Tuning a nanobody against HypA

The surface that this nanobody covered on HypA, a hydrogenase maturation factor from Alteribacter, took in the end of a helix, a neighbouring strand and the loops that follow each. Structures and outcomes were all computed, and no binding was measured.

The target sequence: MHEWGLMQEIIRIVSEEAALSGIVEVTEIEIIAGEWCNVLPDALALAFDCIREEIRSGVITKSTVLVLRIEPALAKCRQCGHTFTPDYRLALCPSCGLAVAALISGETFRVNSFEGRDFNEN

The starting nanobody: QVQLQESGGGLVQAGGSLRLSCAASGGTSSIALMGWFRQAPGKEREFVAASVWNSGRLYYADSVRGRFTISRDNAKNTVYLEMNSLKPEDTAVYYCAASEKFTNRVYDESRWDFWGQGTQVTVSS

Predicted structure:
Amino acid sequence: MHEWGLMQEIIRIVSEEAALSGIVEVTEIEIIAGEWCNVLPDALALAFDCIREEIRSGVITKSTVLVLRIEPALAKCRQCGHTFTPDYRLALCPSCGLAVAALISGETFRVNSFEGRDFNEN
Amino acid sequence: QVQLQESGGGLVQAGGSLRLSCAASGGTSSIALMGWFRQAPGKEREFVAASVWNSGRLYYADSVRGRFTISRDNAKNTVYLEMNSLKPEDTAVYYCAASEKFTNRVYDESRWDFWGQGTQVTVSS
């Protein structure tokens, strides 16, 4: 599954950065995913849940939460400047009908942040 | 609740040095991150430096790297900002900030829970 491989890479990157900062437990991972970034949010969340249940060591624990922020897709017509929600055909402006629109949001995919603690509670 | 008090601001000539202090009180055992932001007239508040409280990992804005040093004294619950080779562009109100959780987005002011009232630093040419 595409989202499974992405989530494994996300966890690897966050774990490396957490270690460099002296973080012993990651409490939250925040991801921004655009509607058109070729990632299914539900599949990504499922991948996280499955990988979290299999983790045996490291800074990701069964208490670590995933926060997904969905970036809506927006397009803007280059001819008339109309901003609209694109469909699968992207190209058609609903105001003027011309196929000159450009996507202005909806393609982001990144780890926006993570949170953690730098001490163990015992 | 954590309270922060800055001191050490003032007027200094370009090329000079200044040391800011920020003392934390109330609930300080829960602090994970302490640092400094600044706001110049007509500009948005920007990140300057931060220290992860237990590990001591340090962060600096590119504009101050090599000139400013953040340090901490855990016994006094105090952080310091040693500012050297000061430039007129460093003129700003400097704010101490703290958070009860670590974030890797130290530059994002919305991730910080507690703020001091600020101290003015003015660098004359």

Numbering ran sequentially along each chain, with no antibody scheme. The binder's CDR2 lay by target L20, S21 and D118, while its CDR3 followed the strand from N112 to G116. A script chose the mutations, and each trial was compared with the best design so far, the template. Mutated residues were always the binder's, and their partners the target's.

Trial 1 combined R57Y in CDR2 with K101T and R105L in CDR3. R57 had hydrogen-bonded to the L20 backbone, K101 had rested on E115, and R105 on N112 and S113. Predicted affinity fell sharply, and no reliable pose emerged. Removing so much positive charge may have suited this acidic surface poorly.

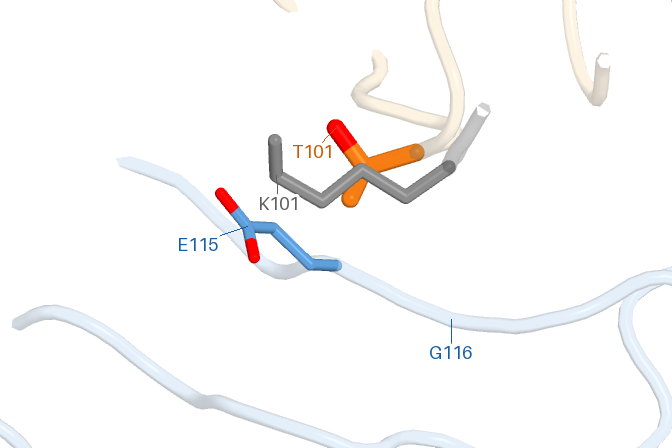
K101T near E115 and G116, overlaid on the earlier pose, with the old side chain gray, the new one orange and target residues blue. Only one of the repeated predictions is pictured each time, with dashes for its possible hydrogen bonds; the text counts only contacts that most of the models share.

Trial 2 tried R57Y with F102W and N104L in CDR3. F102 had nestled against S21, I23, F114 and G116, and N104 had hydrogen-bonded to the F114 backbone. The set was predicted to be very harmful, and the binder could not be placed with confidence. Tryptophan might have crowded the site, and leucine's side chain cannot hydrogen-bond.

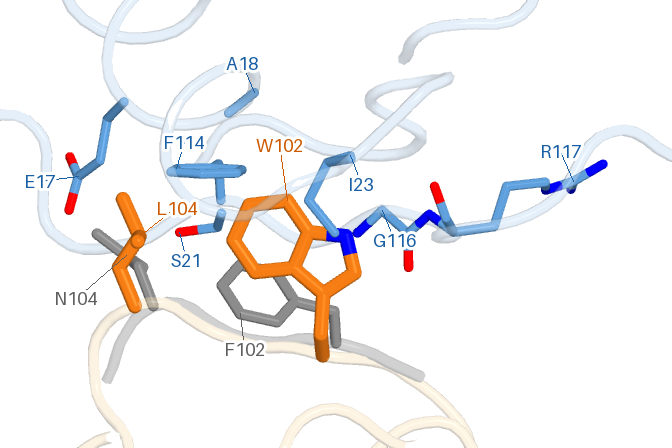
F102W and N104L near S21, I23, F114 and G116, overlaid on the earlier pose.

Trial 3 paired S29M, at a CDR1 position without steady contact, with W53R in CDR2, where tryptophan had grazed D118. Predicted affinity rose, and both mutations entered the template. R53 formed a salt bridge with D118, although some neighbouring contacts lapsed. Since M29 stayed clear of the target, the charge pairing seemed the likelier cause.

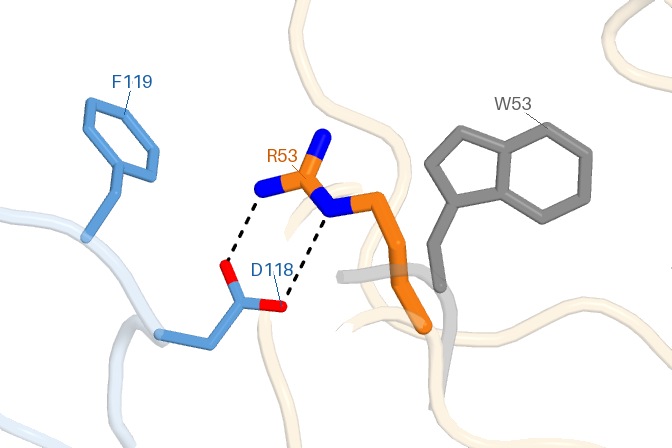
W53R beside D118 and F119.

Trial 4 made S30V, K101N and R111Q. S30 in CDR1 had leaned on F119, and K101 had brushed E115 and G116. R111 in CDR3 had a salt bridge with E30 and a hydrogen bond to S113. A large predicted loss followed, with no trustworthy pose. Neutral glutamine cannot form a salt bridge, which may have contributed.

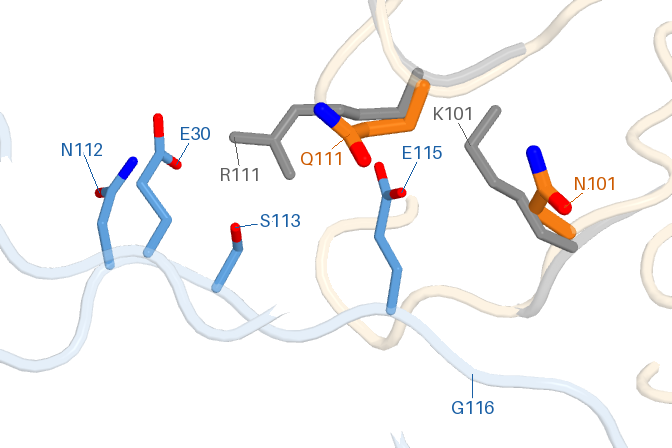
K101N and R111Q near E30, S113 and E115, overlaid on the earlier pose.

In trial 5, R53M, R57L and F102L replaced the residues that had bridged to D118, hydrogen-bonded to S21, and packed on S21, I23 and F114, respectively. Predicted affinity dropped steeply. M53 found no partner and L57 only skimmed the helix, while L102 packed on G22, I23 and D118, keeping the backbone bond to G116. Losing the arginines' polar contacts was a plausible cause.

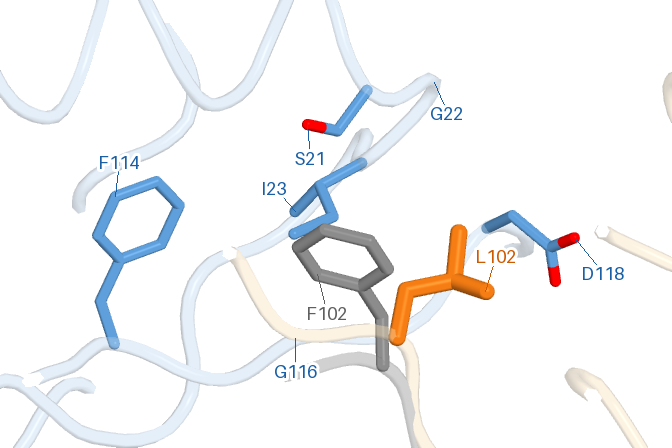
F102L among G22, I23, F114, G116 and D118.

Trial 6 introduced N104I and R105N. N104 had bonded to the F114 backbone, and R105 to the N112 backbone, though near the like charge of target R110. The pair was predicted to be severely harmful and left the pose uncertain. Isoleucine lacks asparagine's amide, and the shorter residue at 105 perhaps could not reach the strand.

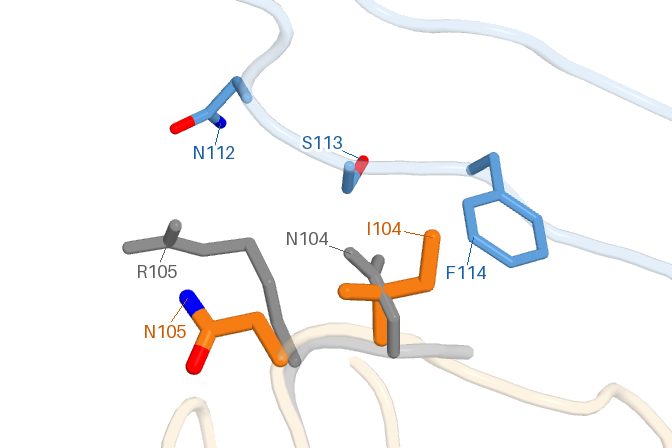
N104I and R105N along N112, S113 and F114, overlaid on the earlier pose.

Trial 7 altered CDR2 with S55G and G56P. S55 had hydrogen-bonded to the S21 backbone, and G56 had no steady partner. The result was a predicted gain, and both were carried forward. P56 packed on L20, and new backbone hydrogen bonds joined binder N54 to G22 and binder R57 to L20, while some older bonds lapsed. Flexible glycine beside rigid proline may have shaped the loop to fit the helix end.

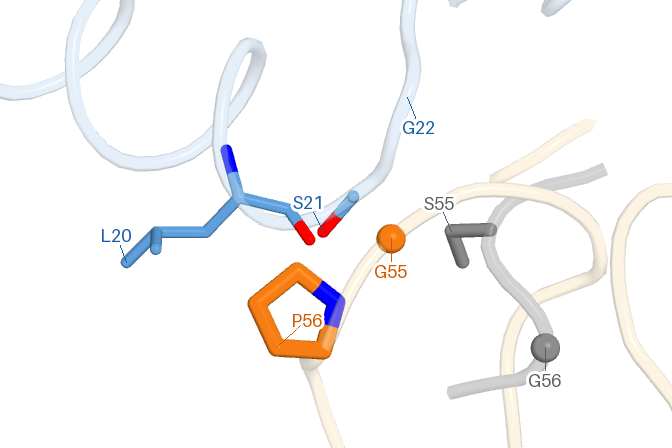
S55G and G56P beside L20, S21 and G22.

Trial 8 combined R57N with T103E in CDR3. By now R57 had a salt bridge with E17 and packed on L20 and S21, whereas T103 just brushed F114 and E115. Predicted affinity fell a long way. The binder adopted a different pose, with N57 on D42 and E103 on V67. Losing the bridge while putting an acid near E115 could have disfavoured the original site.

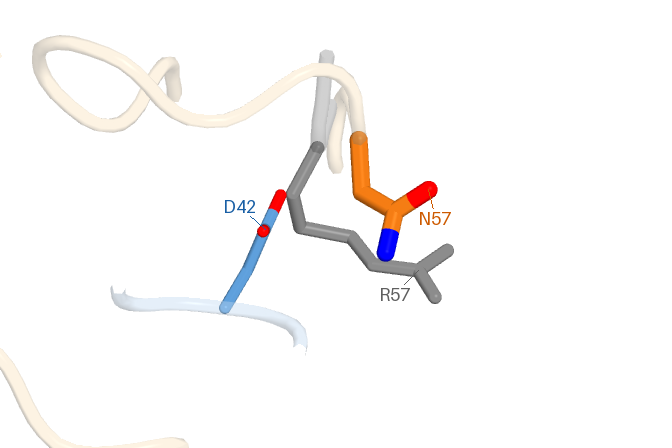
R57N near D42, with the old binder laid onto the new pose.

Trial 9 applied R53W and R57L to the arginines that bridged to D118 and E17. The predicted loss was large, and no dependable pose remained. Neither replacement can pair with a carboxylate, so the binder had probably lost its anchors on both acids.

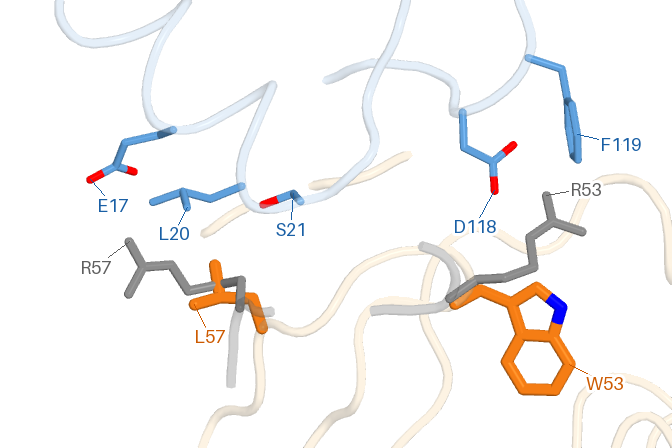
R53W and R57L near E17, L20, S21 and D118.

Trial 10 joined A32R in CDR1, where alanine had grazed D118, to F102V, where phenylalanine had packed on S21, I23 and F114. This was predicted to be very harmful. R32 bridged to D118, but R53 no longer did, suggesting that the arginines competed. V102 retained packing only on I23, along with its backbone bond to G116.

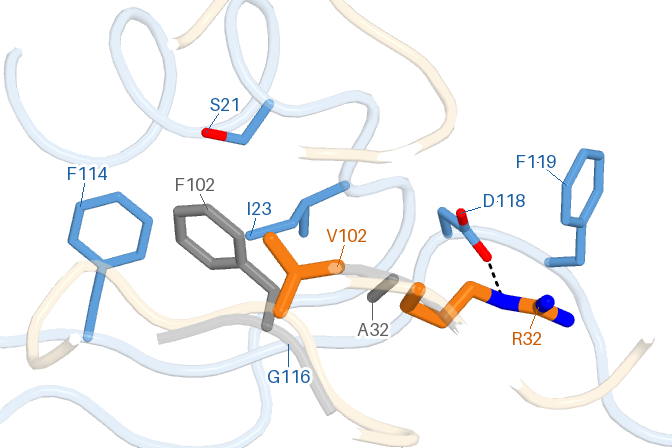
A32R and F102V near I23, F114, G116 and D118.

Trial 11 made S30G and R53S. S30 now only skimmed F119, while R53 held the bridge to D118. Predicted affinity fell heavily. Neither new residue kept steady contact, and backbone bonds from binder N54 to G22 and binder N104 to F114 vanished too. The salt bridge may have helped seat both loops.

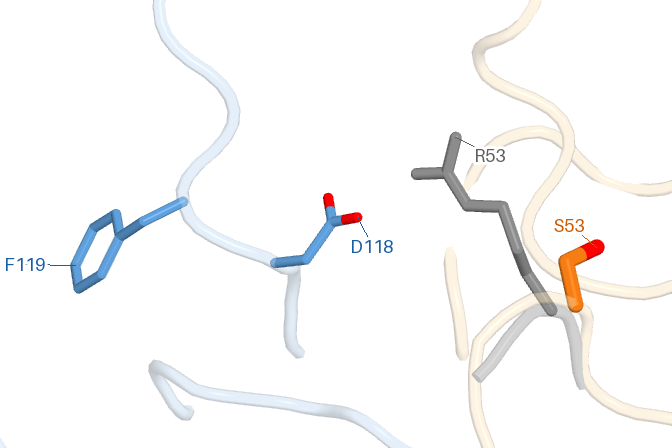
R53S beside D118 and F119.

Trial 12 brought together S30R, R57N and F102L, at positions that had brushed F119, bridged to E17, and packed on S21, I23 and F114. The outcome was a predicted loss. R30 found no partner, L102 packed only on I23, and N57 bonded to the L20 backbone without the bridge. Binder P56 also left L20, so a looser hold on the helix was a likely reason.

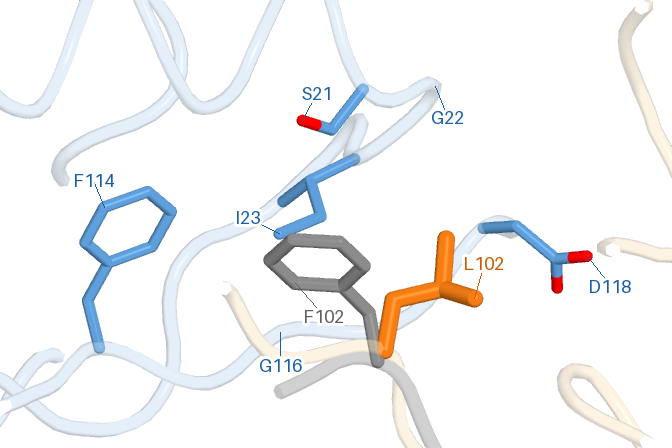
F102L among S21, I23, F114 and G116.

Trial 13 changed CDR2 through R53K, G55I and P56Y. R53 had paired with D118, G55 had grazed L20, and P56 had packed against it. A large predicted loss came without a credible pose. Lysine preserved the charge, but bulky residues at 55 and 56 may have disrupted the turn.

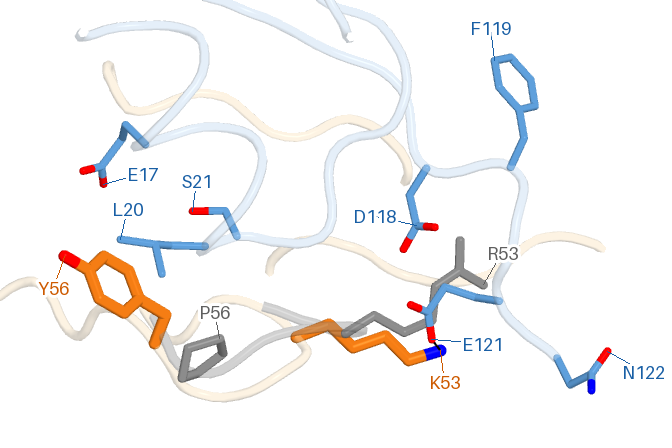
R53K and P56Y near L20, S21 and D118.

Trial 14 paired I31F in CDR1, where isoleucine had lightly touched D118, with F102S, which removed the ring lying on S21, I23 and F114. The pair was predicted to be harmless, and the template stayed. F31 had no steady contact. S102 kept I23 and the backbone bond to G116, while binder T103 gained a bond to the F114 backbone. The ring thus looked dispensable here, and the earlier losses with leucine or valine may have owed more to their accompanying mutations.

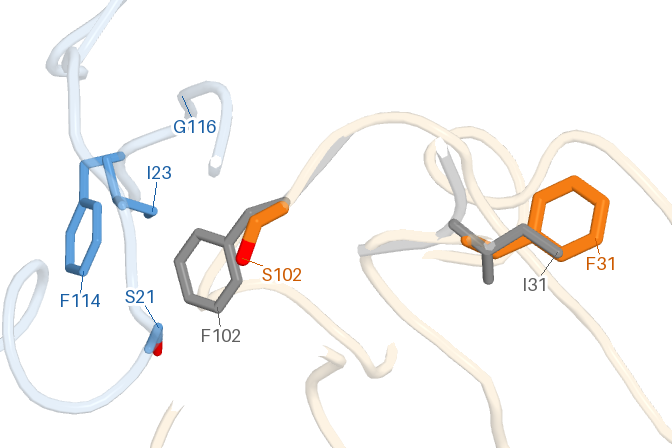
I31F and F102S, with target S21, I23, F114 and G116.

Trial 15 tested G55K, Y59N and T103L. G55 had brushed L20, Y59 in CDR2 had hydrogen-bonded to E17, and T103 had skimmed F114 and E115. Predicted affinity fell sharply, and the pose was unresolved. Lysine may have strained the turn at 55, though the cause was not isolated.

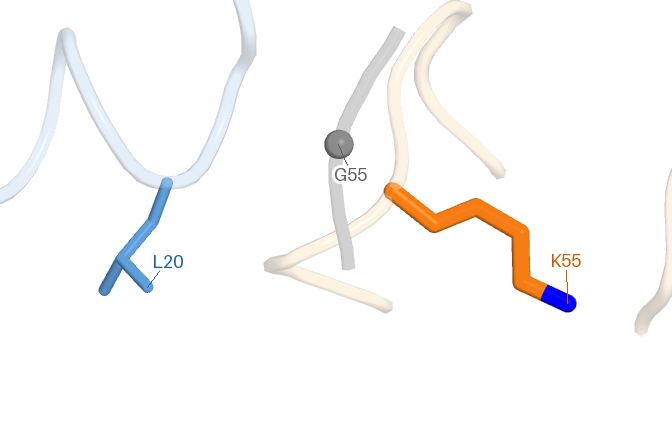
G55K near L20, overlaid on the earlier pose.

Trial 16 revisited S30G and Y59N, whose old residues had grazed F119 and bonded to E17. Predicted affinity held about level, and the template was retained. G30 still brushed F119, while N59 lost steady contact. Tolerance of this pair pointed to R53S as the problem in trial 11, and to G55K or T103L in trial 15.

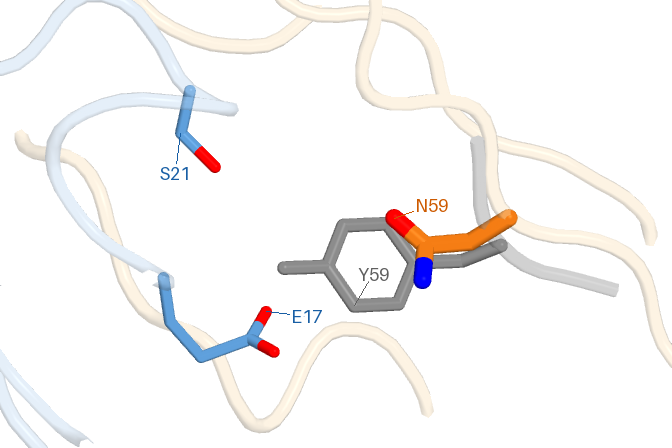
Y59N near E17 and S21.

Trial 17 combined A32L and L33V in CDR1 with T103S. A32 had grazed D118, L33 had no steady contact, and T103 had brushed F114 and E115. The set was predicted to be helpful and became the template. L32 packed on D118, V33 stayed clear, and S103 touched the strand lightly. Binder Y59 bonded to S21, while binder N54 lost its bond to G22. Leucine may have added packing without competing for R53's salt bridge, though the mutations were not tested separately.

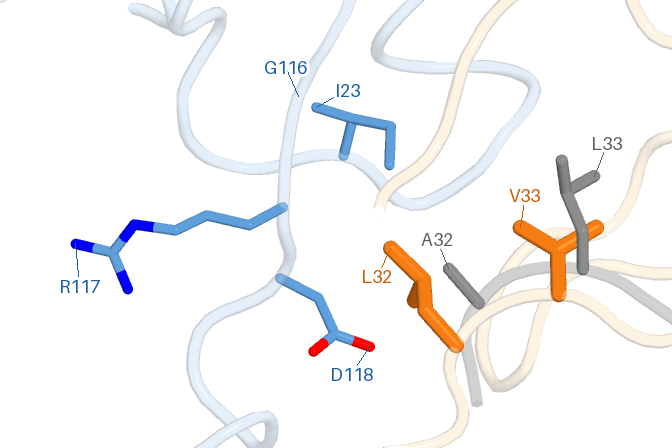
A32L and L33V, with target I23, G116, R117 and D118.

That design was the best overall, carrying S29M, A32L, L33V, W53R, S55G, G56P and T103S. Its predicted affinity was far above the start's, and its interface was modelled with moderate confidence.

The final sequence: QVQLQESGGGLVQAGGSLRLSCAASGGTMSILVMGWFRQAPGKEREFVAASVRNGPRLYYADSVRGRFTISRDNAKNTVYLEMNSLKPEDTAVYYCAASEKFSNRVYDESRWDFWGQGTQVTVSS

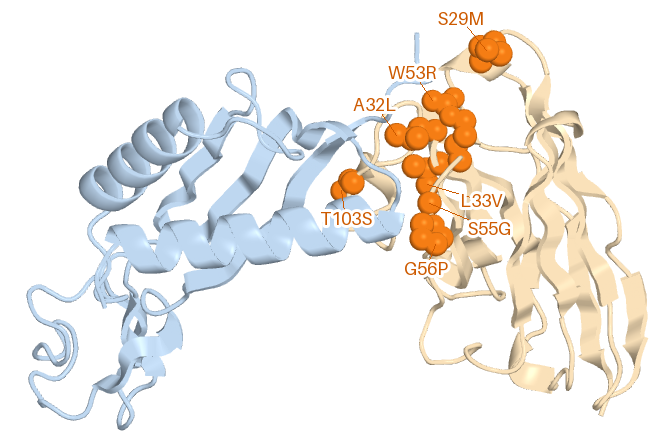
The whole final complex, with the target pale blue, the binder pale orange and side chains that differ from the start as orange spheres.

Taken together, the predictions favoured a binder that met this target's acids with arginines: R53 at D118, R57 at E17, and R111 at E30 and E115. They also favoured G55 and P56 at the helix end by L20, and uncharged packing from L32 beside D118. Along the strand, the best design used backbone hydrogen bonds from position 102 to G116 and from N104 to F114, with R105 bonding to N112. Position 102 accepted serine as well as phenylalanine, and positions 30, 31 and 59 showed some latitude.

The changes to avoid, by these predictions, were replacing those arginines, adding a rival arginine at 32, putting bulk into the CDR2 turn or an acid at 103, and making 104 hydrophobic. Because mutations always came in groups, each of these preferences remained an inference.